# Antibody substitutions against an acidic surface of ferredoxin

An aspartate that follows a proline and a valine in a surface loop stands out on the target, ferredoxin: it places a negative charge right beside a hydrophobic patch. More acidic residues lie across the rest of the site. The binder is an antibody Fv with a heavy chain (HC) and a light chain (LC). All structures and binding changes here come from a computer model's assessment of each variant's interface, not from measurement.

Target sequence: MRVKFDRDTCVGMYQCVAEWDAFEKNLNDGKADLRGSEEEDEDVFVVEVPDGEEFDAKFAARVCPVDAIEVYDDDGEQVV

Starting design: VH: EVQLVQSGAEVKKPGASVKVSCEASGYTFTRSLMNWVRQATGQGPEWMGWMYPKNGVTGYAQKFQGRVTLTGDTSISTAYMELSSLRSEDTAVYYCARRPNFYSDGTSPGGVLWGRGTLVTVSS VL: DIVMTQSPSILSASVGDRVTITCRASQTIDNYLAWYQQKPAEAPKLLIYKASNLQSGVPSRFSGSGSGTEFTLTISSLQPDDFGIYYCQQRYTVPKNFGQGTKVEIK

In silico complex, binder last:
């Protein structure tokens, strides 16, 4: 399971930070950071979801008010 | 191709309201932030706020808090900017500007498409 | 709010000149700076994003540099199509303020 985060779209409401501890506040620019992620494209970050964190990752994506977080299964299909 | 078509010029008196429309085509309207920017003659552009069409969530510049309302109608892919309690200093060209997410239409990360602008004149 | 200050306000130049415009932020914006060109009666056109990345379709004579609080836009050899007004914009935090503009005009 992979999470994609469009940091350019992020508007800093931090609802994702409340739901999954891989998201952290960055108070310097008012956006979230995704811990352990790699930048796949300009401002698009990807991380593999650790075993047992799948529910938290999905819920973090669902609560983002601007859909800045997407979740993909192991087959590459978008599930959030 | 991506297009933003704005409503025509408006002439208003002080104290009135104006509502500018921005009809989007060529991309998934509900999945991109819509920004609004204005520009008075001889001045730099001034960012007003954003709206996410899917759910109507907004963010406003503090200068416009309480006077600006940003909305959308997903059935006709149209965003609206309403500015109330107009004053002469609100005379400007008003632009909608689209912000892509995840490069979903192949645009670059900095790619912002602007409407042609709507002149709003406030005079007594 | 982050204040963006451009200099110079007006720049007179000839075709072929190297032109440099500066933009100063009142606090760090890392590299979240865009440059725009605006011609009369037109919307601003994006040239540079994230301080140094050239937007698709923009000529390579345009370049951007800087980070933190100090940024420059450079036109290596000014062309007739490059006369107009240039704006910087910070995209670091809301409100995403613009500079006051630099007019580039024929000397």

Numbering runs sequentially along each chain rather than by an antibody scheme. Binder residues are marked HC or LC, and unmarked residues belong to the target. Each candidate is built on, and compared with, the best design so far.

## 1. HC Arg99 and HC Tyr103

With lysine in place of HC Arg99 and arginine in place of HC Tyr103, both in CDR-H3, predicted binding is about unchanged. The lysine keeps the packing and salt bridge with Asp8. The tyrosine lies against Asp41, Glu42 and Val44 and hydrogen-bonds to the Glu42 backbone, whereas the arginine only grazes Asp41. The added charge finds no firm partner, and the starting design stays.

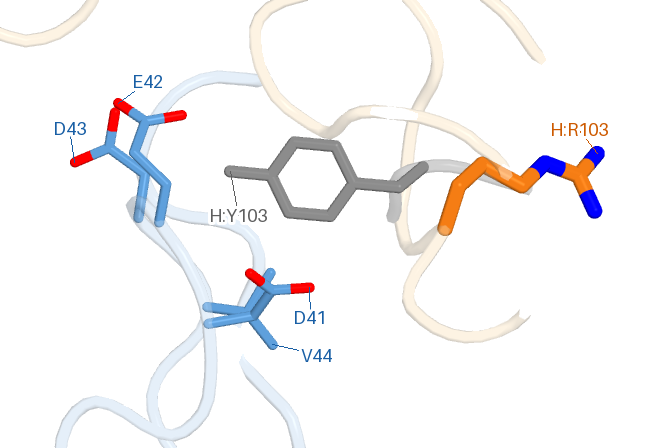
Arginine in place of HC Tyr103 near Asp41, Glu42 and Val44, with the old side chain gray, the new one orange and target residues blue. Here and below, any dashes link polar atoms that lie close in one sampled model; the text counts only contacts that most of the models share.

## 2. HC Val57, HC Tyr103 and LC Tyr32

Leucine in place of HC Val57, arginine in place of HC Tyr103 and arginine in place of LC Tyr32 are together favored by the calculation. In CDR-H2, the leucine rests on Pro65 as the valine does. HC Arg103 now forms a salt bridge with Glu70, away from the tyrosine's contacts. In CDR-L1, LC Arg32 trades a hydrogen bond to Arg7 for salt bridges with Glu39 and Asp43, and LC Arg91 also gains one with Glu42. Better charge pairing is a plausible cause, though no single substitution can be credited. All three are carried forward.

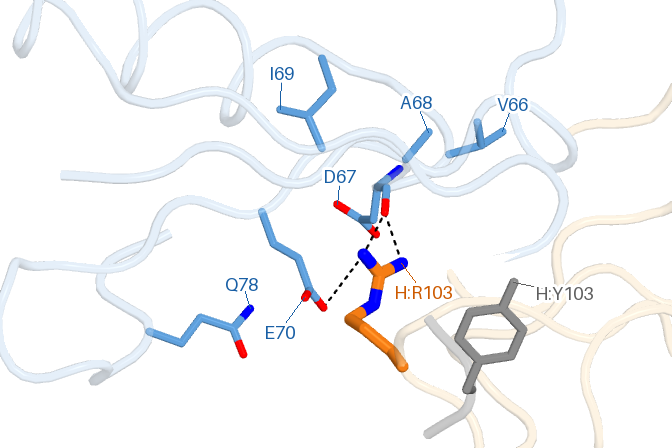
Arginine in place of HC Tyr103 near Asp67 and Glu70, with the old binder laid onto the new pose.

## 3. HC Thr107 and LC Tyr92

Leucine in place of HC Thr107 (CDR-H3), with arginine in place of LC Tyr92 (CDR-L3), is expected to help. Neither side chain at HC 107 makes steady contact. The tyrosine packs against Asp29, which the arginine hardly reaches, and LC Arg32 loses its bridge to Asp43. These contacts do not explain the gain, although longer-range attraction to the acidic surface may contribute. Both substitutions are kept.

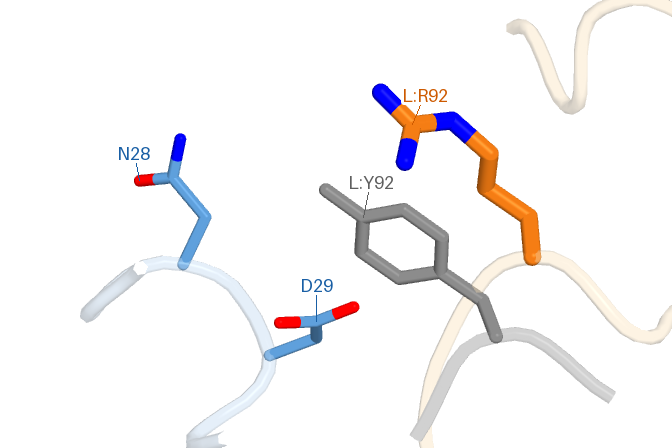
Arginine in place of LC Tyr92 beside Asn28 and Asp29.

## 4. HC Arg31 and HC Leu33

Glycine in place of HC Arg31 and serine in place of HC Leu33 give a much weaker expected binder. In CDR-H1, the arginine forms a salt bridge with Asp67, and the leucine packs against Thr9 and Val66. The model cannot place the variant reliably. Losing the charge, the hydrophobic bulk or both may be responsible, and the pair is dropped.

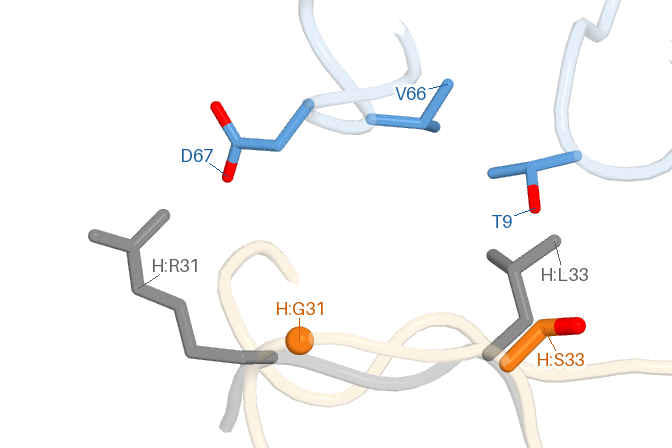
Serine in place of HC Leu33 and glycine in place of HC Arg31, with Thr9, Val66 and Asp67.

## 5. LC Pro95

The calculation strongly favors glutamate in place of LC Pro95. Neither residue at this CDR-L3 position touches the target steadily, so the effect is probably indirect, perhaps through a change in loop shape once the rigid proline is gone. HC Arg99 gains a hydrogen bond to the Glu42 backbone, LC Arg32 recovers its bridge to Asp43, and LC Arg92 settles against Asp29. HC Phe102 loses a backbone hydrogen bond to Asp6. This candidate becomes the best design so far.

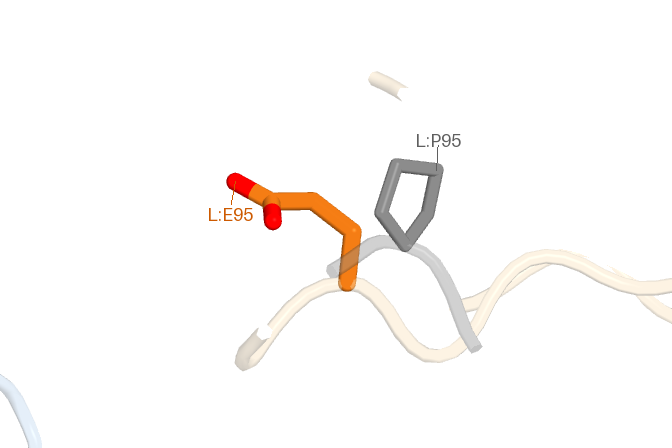
Glutamate in place of LC Pro95, with no target residue close enough to be drawn.

## 6. HC Phe102 and LC Arg32

Tyrosine in place of HC Phe102, combined with lysine in place of LC Arg32, is expected to hurt badly. The CDR-H3 phenylalanine packs against Asp6, Val44 and Glu70, and the arginine bridges Glu39 and Asp43. No dependable pose emerges for the variant, so the effects of the added hydroxyl and the different basic group cannot be separated. Neither is kept.

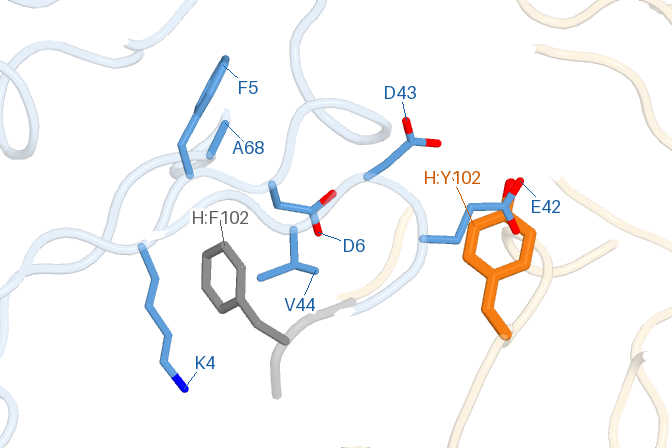
Tyrosine in place of HC Phe102 near Lys4, Asp6 and Val44, with the variant laid onto the earlier design's pose.

## 7. LC Arg91

Tyrosine in place of LC Arg91 is strongly disfavored by the calculation. The CDR-L3 salt bridge to Glu42 gives way to a hydrogen bond and packing against the same residue. HC Arg99 also loses its packing and backbone hydrogen bond there, and HC Leu33 comes off Val66. A neutral hydrogen bond appears to be a poor replacement for charge at Glu42, so the arginine stays.

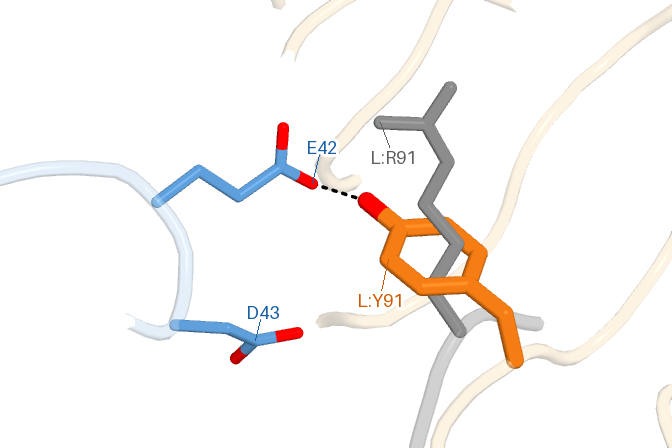
Tyrosine in place of LC Arg91 beside Glu42 and Asp43.

## 8. HC Arg103

Histidine in place of HC Arg103 is expected neither to help nor to hurt. By now the arginine only brushes Asp67 and Glu70, while the histidine hydrogen-bonds to Glu70. The position seems tolerant, and the arginine is retained.

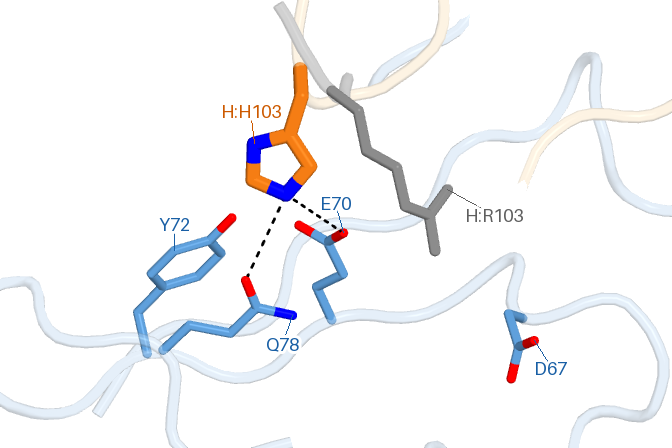
Histidine in place of HC Arg103 near Asp67 and Glu70.

## 9. LC Arg32

Tyrosine in place of LC Arg32, a return to the starting residue, makes a weaker expected binder. Packing against Asp43 replaces the salt bridges to Glu39 and Asp43. HC Arg99 and LC Arg91 both lose their bridges to Glu42, although the latter gains one with Asp8. The arginine may help organize the charge pairs along this acidic stretch, and it is kept.

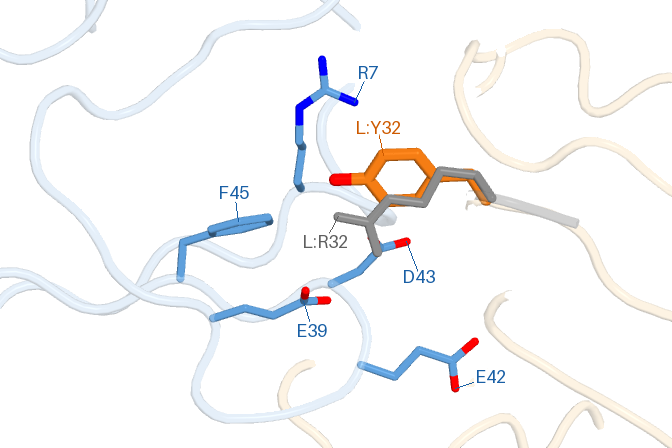
Tyrosine in place of LC Arg32 near Glu39, Glu42 and Asp43.

## 10. HC Leu33

Aspartate in place of HC Leu33 is expected to hurt greatly. The leucine covers Thr9 and Val66, and the variant has no reliable pose. Aspartate offers little nonpolar surface and would bring a negative charge to an acidic target, either of which could explain the loss. It is not adopted.

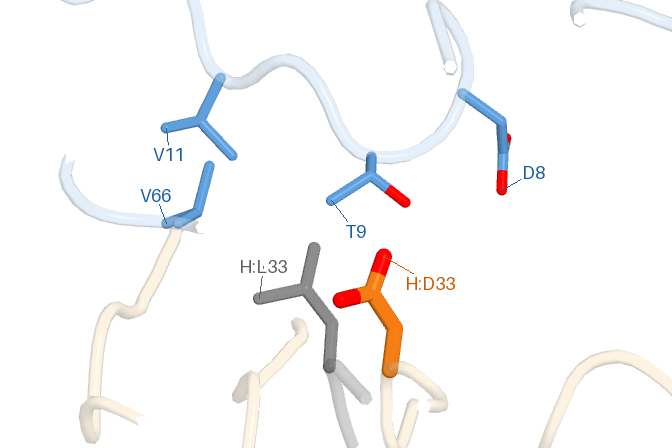
Aspartate in place of HC Leu33 near Asp8, Thr9 and Val66, with the variant laid onto the earlier design's pose.

## 11. HC Leu33 and HC Leu57

Histidine in place of HC Leu33 and phenylalanine in place of HC Leu57 are heavily disfavored by the calculation. The first leucine lies on Thr9 and Val66 and the second on Pro65. With rings at both positions, the model finds no convincing arrangement. The rings may fit this patch poorly, though either could be the cause, and both leucines stay.

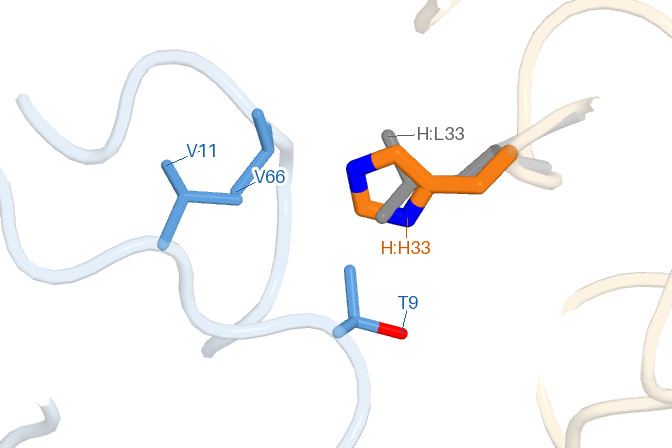
Histidine in place of HC Leu33 near Thr9, Val11 and Val66.

## 12. HC Tyr52, HC Phe102 and LC Arg92

This candidate has phenylalanine in place of HC Tyr52, leucine in place of HC Phe102 and methionine in place of LC Arg92, and it is expected to be a far weaker binder. In CDR-H2, the phenylalanine preserves packing on Pro65, Val66 and Asp67 but lacks the hydroxyl that bonds to Asp67. The leucine makes no steady contact, giving up Asp6, Val44 and Glu70. The methionine touches Asp29 without the salt bridge the arginine now makes. Each loss may contribute, and all three substitutions are discarded.

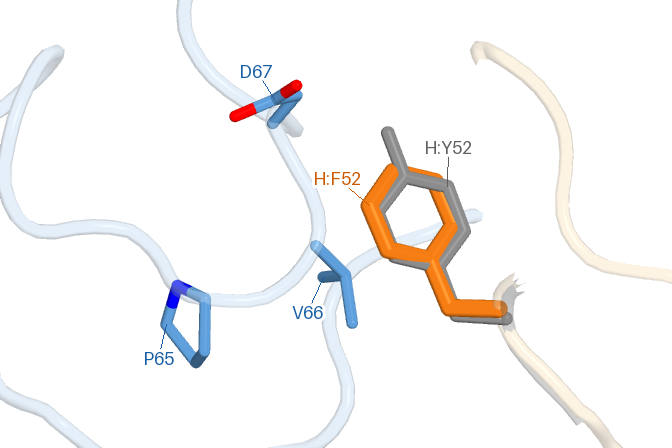
Phenylalanine in place of HC Tyr52 beside Pro65, Val66 and Asp67.

## 13. HC Asn55 and LC Arg92

The calculation disfavors serine in place of HC Asn55 together with tyrosine in place of LC Arg92. The CDR-H2 asparagine hydrogen-bonds to the Pro65 backbone, which the shorter serine scarcely reaches. The tyrosine packs against Asn28 and Asp29 but forfeits the salt bridge to Asp29. Either lost polar contact could matter, and neither substitution is kept.

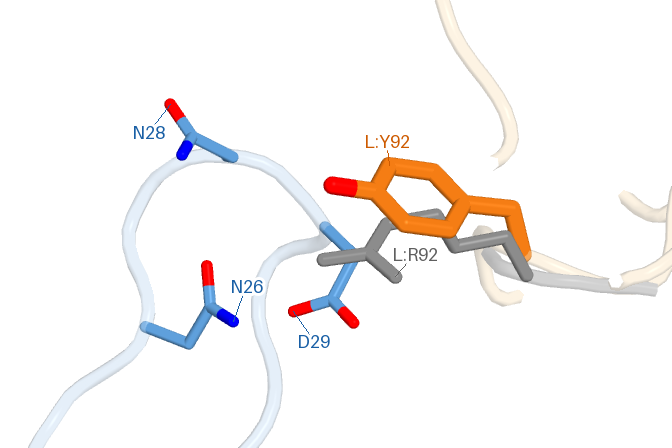
Tyrosine in place of LC Arg92 near Asn26, Asn28 and Asp29.

## 14. HC Asn101

Arginine in place of HC Asn101 leaves expected binding about the same. The CDR-H3 asparagine only skims Asp6 and Thr9. The arginine packs against Asp67, hydrogen-bonds to its backbone and forms a salt bridge with Glu70. Why these added contacts bring no gain is unclear, and the asparagine stays.

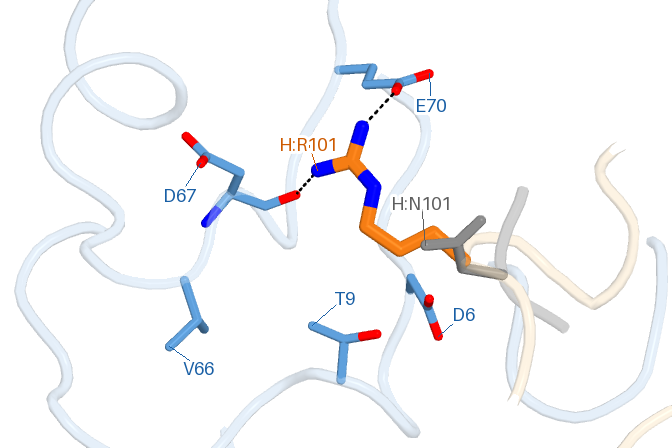
Arginine in place of HC Asn101 near Asp6, Asp67 and Glu70.

## 15. HC Lys54

Tyrosine in place of HC Lys54 yields a much weaker expected binder. The CDR-H2 lysine forms a salt bridge with Asp67, and the variant cannot be positioned with confidence. This suggests that a flexible, positive side chain suits the spot better than a neutral ring. The lysine is retained.

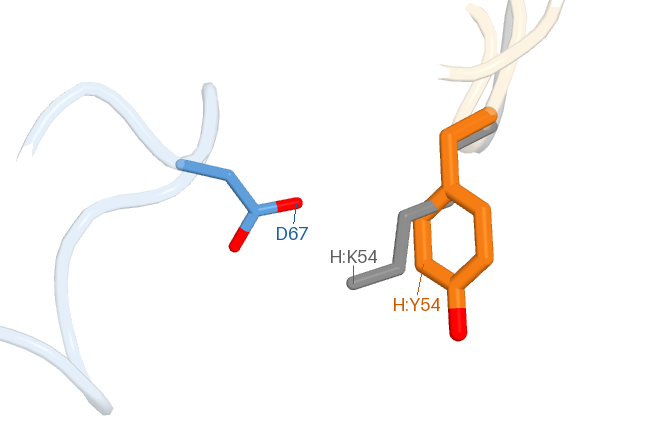
Tyrosine in place of HC Lys54 beside Asp67.

## 16. HC Phe102

On its own, leucine in place of HC Phe102 is expected to hurt. It keeps contact with Val44 and picks up Asp41, but loses Asp6 and Glu70. The flat phenyl ring probably spans these strands better, and it stays. The loss is smaller than in candidate 12, suggesting that the other substitutions there add to the cost.

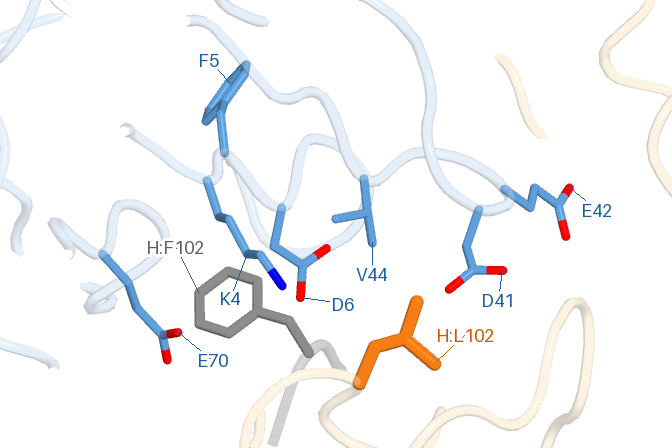
Leucine in place of HC Phe102 near Asp6, Asp41, Val44 and Glu70.

## 17. LC Arg32

Lysine in place of LC Arg32, made alone, is disfavored by the calculation. Both salt bridges, to Glu39 and Asp43, persist, so the contacts do not explain the loss. Arginine's broad guanidinium group may hold two carboxylates better than either lysine or tyrosine can, and it is kept. The larger loss in candidate 6 suggests that tyrosine at HC 102 also carries a cost.

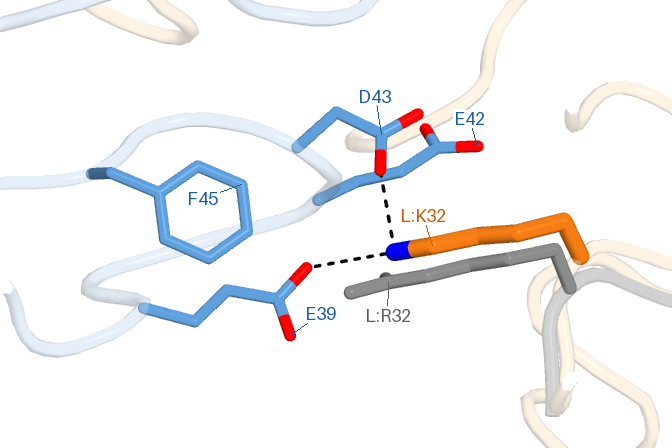
Lysine in place of LC Arg32 near Glu39, Glu42 and Asp43.

## The best design

Candidate 5 is the best overall. It is expected to be a far stronger binder than the starting design, and its interface is predicted with confidence. Its substitutions are HC Leu57, HC Arg103, HC Leu107, LC Arg32, LC Arg92 and LC Glu95.

Final design: VH: EVQLVQSGAEVKKPGASVKVSCEASGYTFTRSLMNWVRQATGQGPEWMGWMYPKNGLTGYAQKFQGRVTLTGDTSISTAYMELSSLRSEDTAVYYCARRPNFRSDGLSPGGVLWGRGTLVTVSS VL: DIVMTQSPSILSASVGDRVTITCRASQTIDNRLAWYQQKPAEAPKLLIYKASNLQSGVPSRFSGSGSGTEFTLTISSLQPDDFGIYYCQQRRTVEKNFGQGTKVEIK

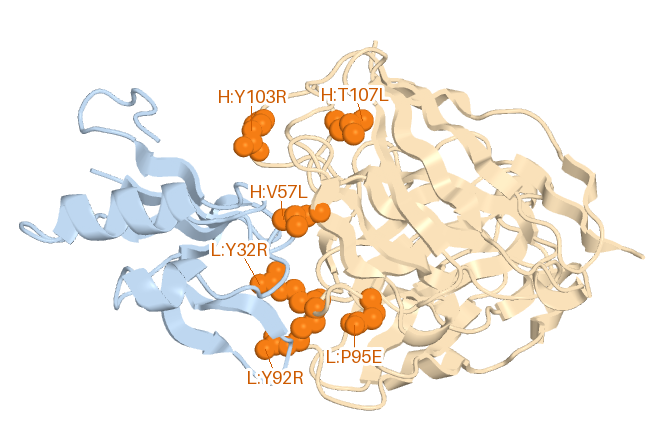
The whole final complex, with the target pale blue, the binder pale orange and side chains that differ from the start as orange spheres.

## What the target wants from a binder

The predictions favor positive side chains placed against particular carboxylates: LC Arg32 at Glu39 and Asp43, LC Arg91 at Glu42, and HC Lys54 at Asp67. Tyrosine is disfavored at all three positions, and even lysine falls short at LC 32. HC Arg99, which reaches Asp8, Glu42 and Asp43, and LC Arg92, at Asp29, extend this network, though neither is varied alone.

The predictions also favor nonpolar packing, with leucine at HC 33 over Thr9 and Val66 and phenylalanine at HC 102 across Asp6, Val44 and Glu70. HC Trp50, HC Tyr52, HC Asn55 and HC Leu57 surround the Pro65 to Asp67 loop, with their separate contributions untested. Away from direct contact, glutamate is strongly preferred to proline at LC 95.

The changes to avoid, by these predictions, are neutralizing the key basic residues, putting an acid at HC 33, and exchanging the HC 102 ring for leucine. Small or polar residues at HC 33 and tyrosine at HC 102 are also suspect, on evidence from combined substitutions. Positive charge is not rewarded everywhere: near Glu70, arginine is expected to do no better than asparagine at HC 101 or histidine at HC 103.